Engineer: The site mixes greasy methionine, isoleucine and leucine side chains with an asparagine and positively charged lysines, so a binder has to cover hydrophobic surface while accommodating polar groups. It belongs to a lipocalin / cytosolic fatty-acid binding protein family member from Streptomycetaceae.

The target sequence is: MASVVGRYEMTSSDDNYDAYLKAIDVGMIQRNLAGKAKPTEEISENGGRYTLKTLTALKNTEINFVLGEEFDEETFDNRKIRSTVTRDGAKLVHVQKYGENEALIVRTFTDTSMEVTYSAQDVISARTFRRI

The starting minibinder, 87 residues long, is: MSIEELIKRVGKKAAREFIRRVFGEDLEVEVLKVYSENDSSFLVIGEVPGYELHAAIEEKEEYYRVTVYLFGEPDSVIKGEVLVKKQ

Predicted complex (target, then binder):
């Protein structure tokens, strides 16, 4: 089973990422900036506590969590939401609660990659990261 | 003057001031598109030599707060804030 700990550099993004961000009510300016970003994600773990950093030339974000335990997340567009991350084999499953709506981010890990899907309402988008 | 033309002028002015601050030059700014997010938030897309220009504009009571982004190759960004006084 592939480790989730590591550093991952984005190598592709599909044509639906803007639509996904719109489905979770990200404003036009922030969507524009997110579309220009080339993120690197860093995942570390110590004693059951995980840190996931998303690093770009424009903005860095960080979340800290224990699997299965709901936590406060500040999103890249500065909203404060409740989130839970669970592990299912080689997957990290991240549920974000935007009031009545949910977003689902599934990270699937191999020895060389992290494949990420973003789902909200009837929109799904995918990005691919390579392990570096 | 239309709101689009006003916002274009604000974006150009902020971009030229930022470029002079960073590069010490007065470069020609070409505005390509203007978008409105709401009554007080706008995005200007344009270009200058060597960079794709984005300017995020927030209207305040006495001024515009403009965040200028210069996107260059290969994956560089230079950004800063300029306040543009209303006339």
């Amino acid at each position: 089973m592939a480790s989730v700990v590591g550093r991952y550099e984005m190598t592709s993004s599909d044509d639906n990422y803007d639509a996904y961000l719109k489905a979770i009510d990200v404003g036009m300016i922030q969507r524009n900036l997110a579309g220009k970003a080339k993120p690197t994600e860093e995942i570390s773990e110590n004693g059951g506590r995980y840190t996931l950093k998303t690093l770009t030339a424009l903005k860095n974000t960080e979340i800290n969590f224990v699997l299965g335990e709901e936590f406060d997340e500040e999103t890249f567009d500065n909203r404060k939401i409740r989130s839970t991350v669970t592990r299912d084999g080689a997957k990290l499953v991240h549920v974000q609660k935007y009031g009545e709506n949910e977003a689902l981010i599934v990270r699937t890990f191999t020895d060389t990659s992290m494949e990420v899907t973003y789902s909200a309402q009837d929109v799904i988008s995918a990005r691919t990261f390579r392990r570096i | 003057m239309s709101i689009e033309e006003l916002i274009k002028r604000v974006g150009k002015k902020a971009a030229r001031e930022f470029i002079r601050r960073v590069f010490g030059e007065d470069l020609e700014v070409e505005v390509l598109k203007v978008y409105s997010e709401n009554d007080s938030s706008f995005l200007v897309i344009g270009e200058v030599p060597g960079y794709e220009l984005h300017a995020a504009i927030e209207e305040k009571e006495e001024y515009y707060r403009v965040t200028v982004y210069l996107f260059g190759e290969p994956d560089s960004v230079i950004k800063g804030e300029v306040l543009v006084k209303k006339q």

Analyst: The binder's strands lie against a target helix and nearby loops. Every structure and effect on binding here is computed by a predictive model, not measured.

Engineer: Does tryptophan in place of the binder's Glu37 give the target a stronger partner?

Analyst: No, a far weaker one is predicted. Glu37 touches target Gly27 and Met28 and hydrogen-bonds to the Met28 backbone. With tryptophan, no reliable binding arrangement emerges, perhaps because the bulky ring cannot reproduce that bond.

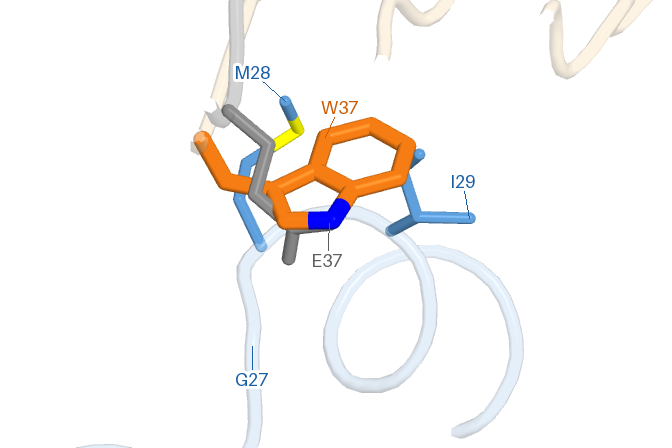
Tryptophan (orange) in place of binder Glu37 (gray), overlaid on the earlier pose, with target Gly27, Met28 and Ile29 (blue). Here and below, any dashes link polar atoms that lie close in one sampled model; only those that persist from model to model count as bonds in the text.

Engineer: Is the interaction likely to be reinforced by isoleucine in place of binder Phe71?

Analyst: No, likely badly undermined. Phe71 rests against target Lys36 and Leu58, while the variant has no dependable placement. The smaller, branched side chain may fail to span the two.

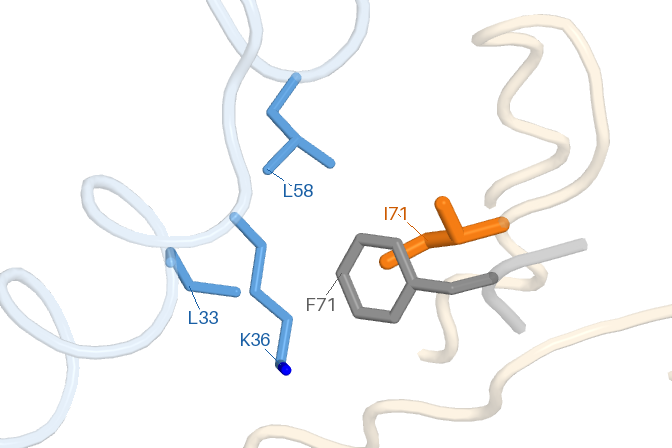
Isoleucine in place of binder Phe71, with target Leu33, Lys36 and Leu58.

Engineer: Which way does affinity move with aspartate in place of binder Glu52?

Analyst: Downward, in the prediction. The salt bridge to target Lys36 survives, but binder His54 loses its hydrogen bond to target Asn32. Reaching the lysine with a shorter acid may shift neighbouring contacts.

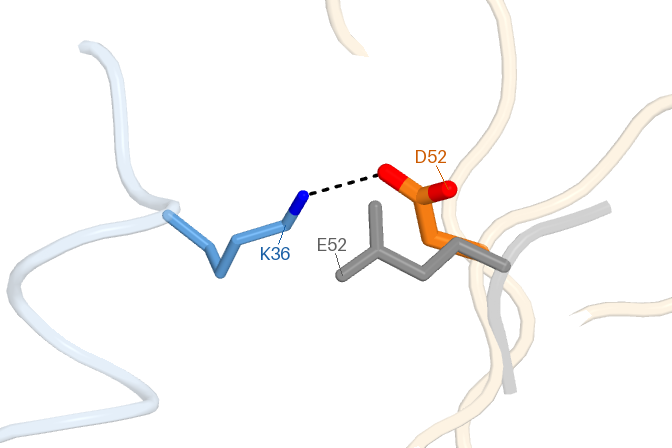
Aspartate in place of binder Glu52, with target Lys36.

Engineer: Does aspartate in place of binder His54 make a stronger partner?

Analyst: No, a roughly equivalent one is expected, so the swap is not kept. Both residues hydrogen-bond to target Asn32, and aspartate trades packing against target Lys36 for a salt bridge. Gain and loss may cancel.

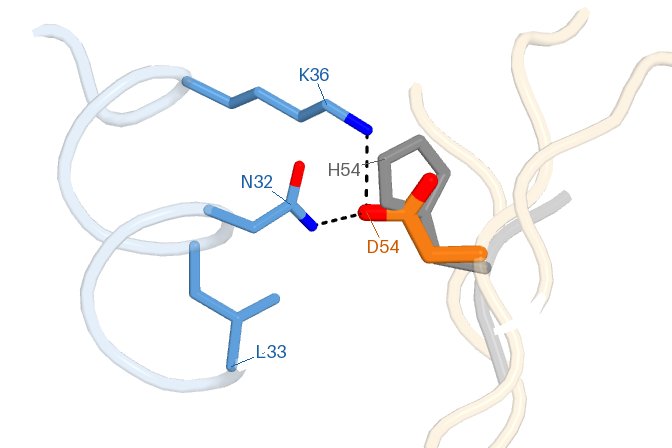
Aspartate in place of binder His54, with target Asn32, Leu33 and Lys36.

Engineer: Is binding likely to be reinforced by tryptophan in place of binder Glu52?

Analyst: No, likely severely undermined. A neutral ring cannot form glutamate's salt bridge to target Lys36, and the binder's position becomes uncertain.

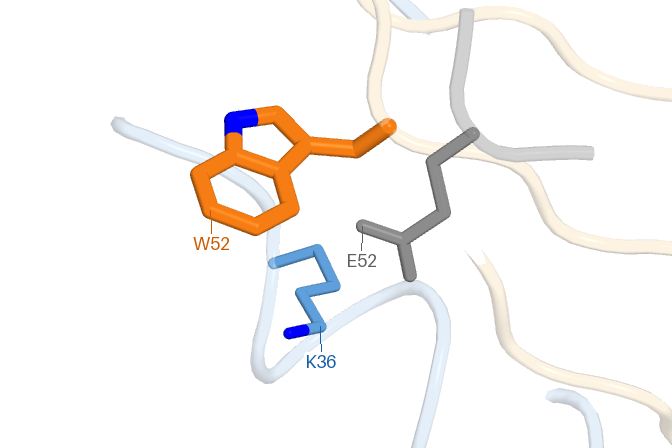
Tryptophan in place of binder Glu52, with target Lys36.

Engineer: Where does affinity go with alanine in place of binder Val77?

Analyst: Sharply downward, as modelled. Valine nestles against Ala57 and Leu58 in a target loop. Alanine yields no convincing complex, plausibly because a lone methyl group covers too little of that hydrophobic patch.

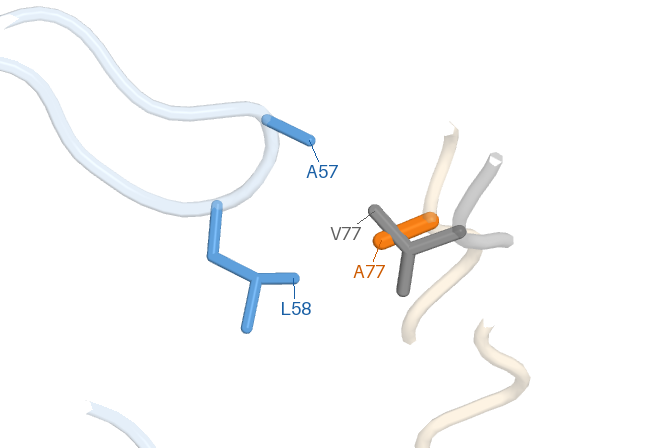
Alanine in place of binder Val77, with target Ala57 and Leu58.

Engineer: Does the target get a stronger partner with glycine in place of binder Tyr69?

Analyst: No, a much weaker one is predicted. Tyrosine lies across target Leu33 and Leu58, linking helix and loop. Glycine leaves the docking unresolved; it removes the ring and may also loosen the strand.

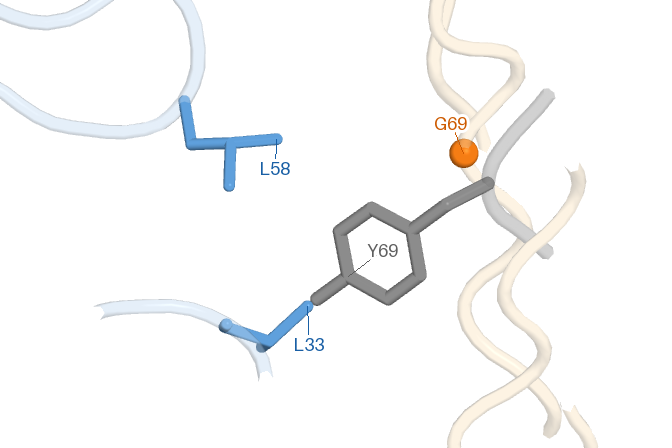
Glycine in place of binder Tyr69, with target Leu33 and Leu58.

Engineer: Would glutamine in place of binder Glu52 reinforce the interaction?

Analyst: No, it is expected to undermine it greatly, with no trustworthy bound structure. Glutamine is about glutamate's size but neutral, which suggests that the charge facing target Lys36 is what matters.

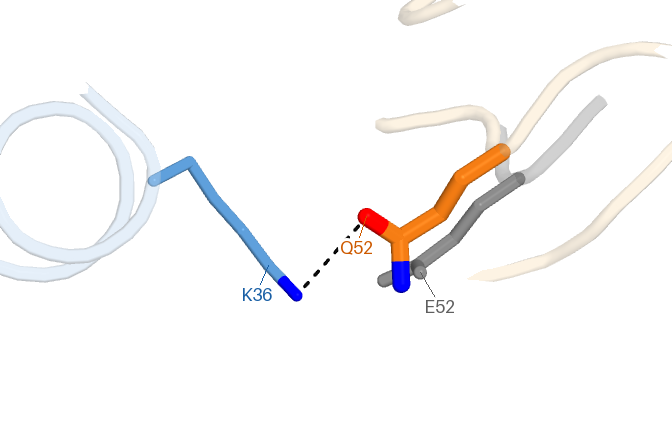
Glutamine in place of binder Glu52, with target Lys36.

Engineer: Which direction does affinity take with tyrosine in place of binder Glu52?

Analyst: Predicted affinity falls steeply, and the binder cannot be placed reliably. Tyrosine's hydroxyl is apparently no substitute for an acid pairing with target Lys36.

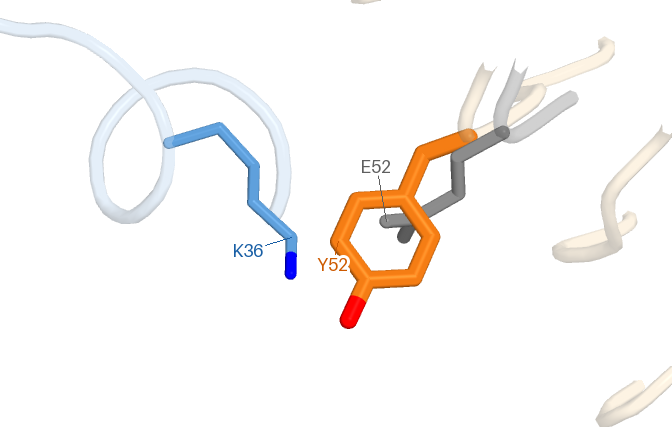
Tyrosine in place of binder Glu52, with target Lys36.

Engineer: Is the binder a stronger partner with phenylalanine in place of its Glu52?

Analyst: No, a far weaker one, as computed, again without a settled arrangement. A ring can lie along a lysine's carbon chain, but that seems not to replace the salt bridge to target Lys36.

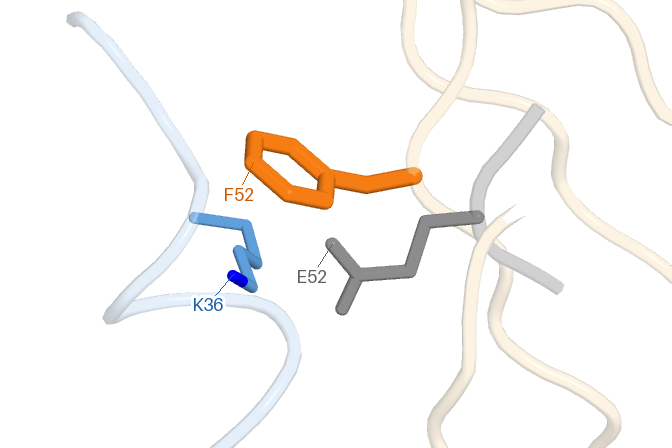
Phenylalanine in place of binder Glu52, with target Lys36.

Engineer: Is the interaction likely to be reinforced by histidine in place of binder Glu37?

Analyst: No, likely heavily undermined, leaving the new contacts uncertain. Glu37 meets the backbone of target Met28 at the start of a helix, where exposed amide groups favor an acid. Histidine, like tryptophan, probably caps that helix poorly.

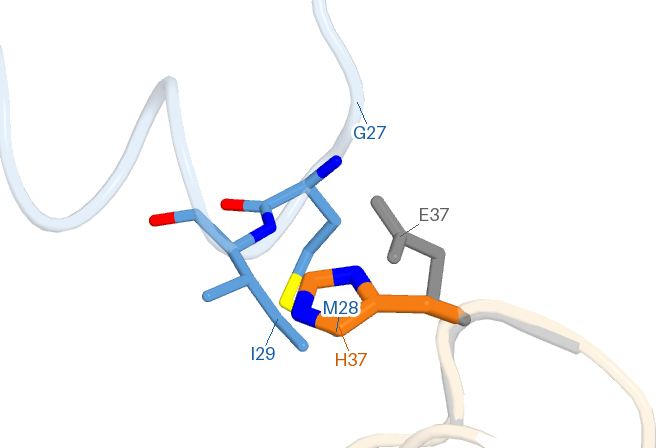
Histidine in place of binder Glu37, overlaid on the earlier pose, with target Gly27, Met28 and Ile29.

Engineer: How does affinity move with tyrosine in place of binder His54?

Analyst: Upward, by prediction, and this variant becomes the current lead. The hydrogen bond to target Asn32 goes, but tyrosine presses against both that residue and target Lys36. Broader packing may be worth more here than the polar bonds histidine or aspartate offers.

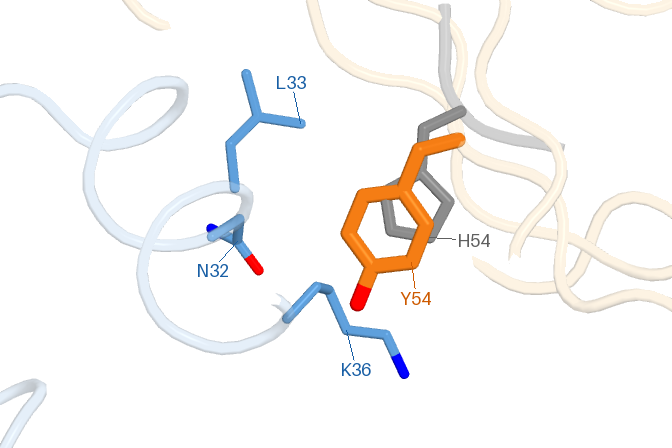
Tyrosine in place of binder His54, with target Asn32, Leu33 and Lys36.

Engineer: Does glycine in place of binder Glu52 make a stronger partner than the current lead?

Analyst: No, a much weaker one is predicted, with no clear binding position. Glycine has no side chain to reach target Lys36, so crowding alone is unlikely to explain the losses at this position.

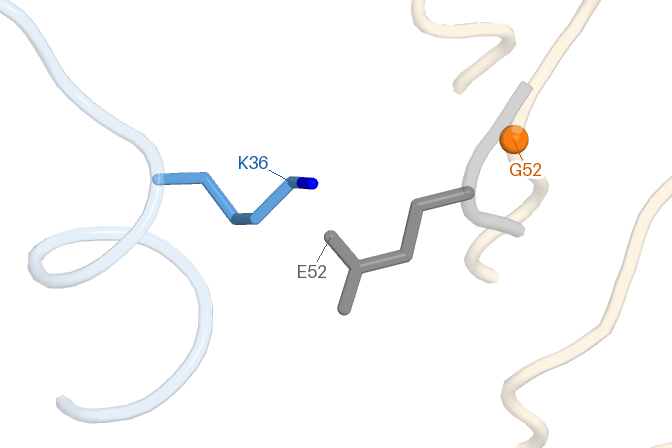
Glycine in place of binder Glu52, with target Lys36.

Engineer: Is valine in place of binder Ala56 likely to reinforce binding?

Analyst: Yes, reinforcement is predicted, and valine joins Tyr54 in the current lead. Before this swap, alanine only grazes target Ile29, whereas valine sits against it. The extra methyl groups probably fill a hydrophobic gap, and valine also suits a strand.

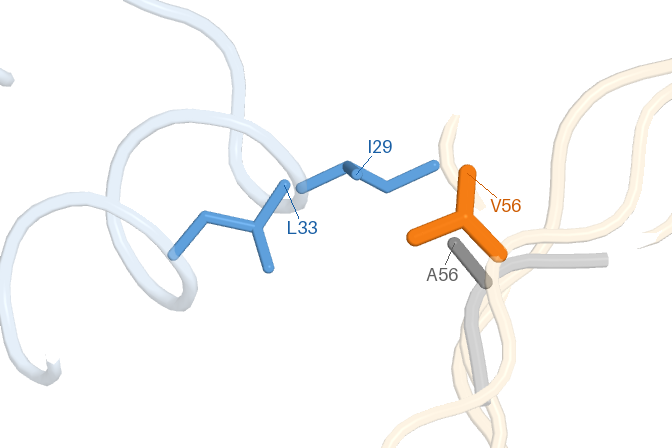
Valine in place of binder Ala56, with target Ile29 and Leu33.

Engineer: Which way does the current lead's affinity move with tryptophan in place of its Glu37?

Analyst: Far downward in the model, as in the earlier trial. Glu37 now touches target Gly27 and Ile29 and hydrogen-bonds to the backbones of target Met28 and Ile29. Tryptophan gives no credible complex, suggesting that the gains elsewhere cannot replace this anchor.

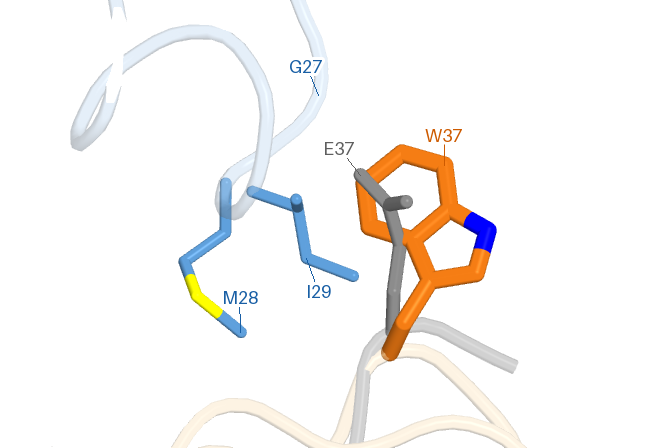
Tryptophan in place of binder Glu37, with target Gly27, Met28 and Ile29.

Engineer: Does glutamate in place of binder Tyr35 give the target a stronger partner?

Analyst: Yes, a stronger one is predicted, and the swap is kept. Both side chains lean on target Met28, so the contacts do not explain the gain.

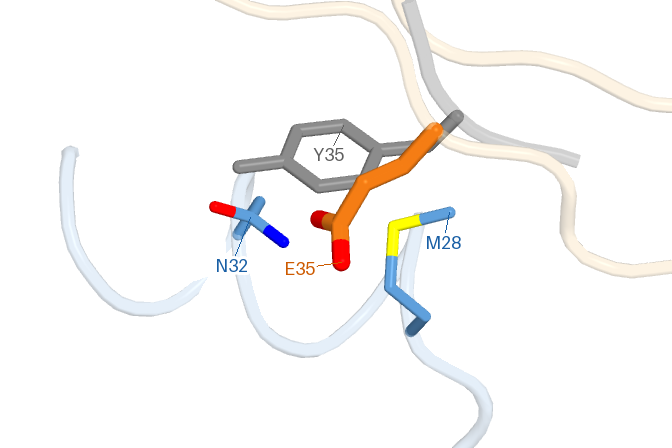
Glutamate in place of binder Tyr35, with target Met28 and Asn32.

Engineer: Which design comes out best overall?

Analyst: The one carrying Glu35, Tyr54 and Val56. Its predicted binding is far better than the starting design's, and its interface is modelled with confidence.

Its sequence is: MSIEELIKRVGKKAAREFIRRVFGEDLEVEVLKVESENDSSFLVIGEVPGYELYAVIEEKEEYYRVTVYLFGEPDSVIKGEVLVKKQ

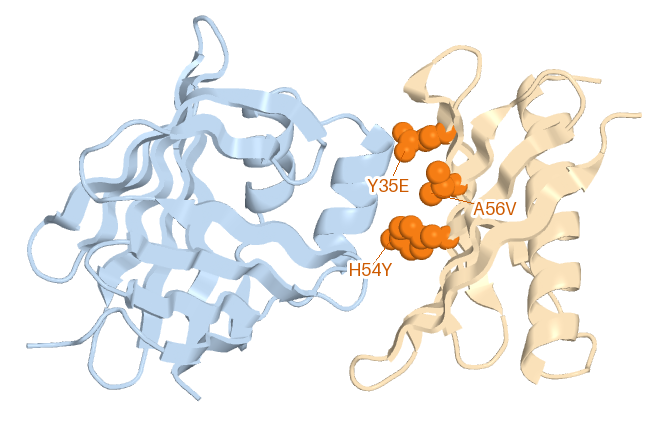
The final complex, with the target pale blue, the binder pale orange and the changed side chains as orange spheres.

Engineer: What does this target want from a binder?

Analyst: The predictions favor two acidic anchors on the binder: Glu37 against the backbone of target Met28 and Ile29, and Glu52 paired with target Lys36. They also favor ample packing, with binder Tyr54 on target Asn32 and Lys36, binder Val56 on target Ile29, and binder Tyr69, Phe71 and Val77 around target Leu58. Glutamate is preferred to tyrosine at binder position 35, for unclear reasons. Binder Leu43 touches target Met28 and Asn32, and binder Asp75 forms a salt bridge with target Lys38, but no trial tests either.

The predictions argue against putting rings at binder position 37, neutralizing or shortening the acid at 52, and shrinking the hydrophobic side chains at 69, 71 and 77.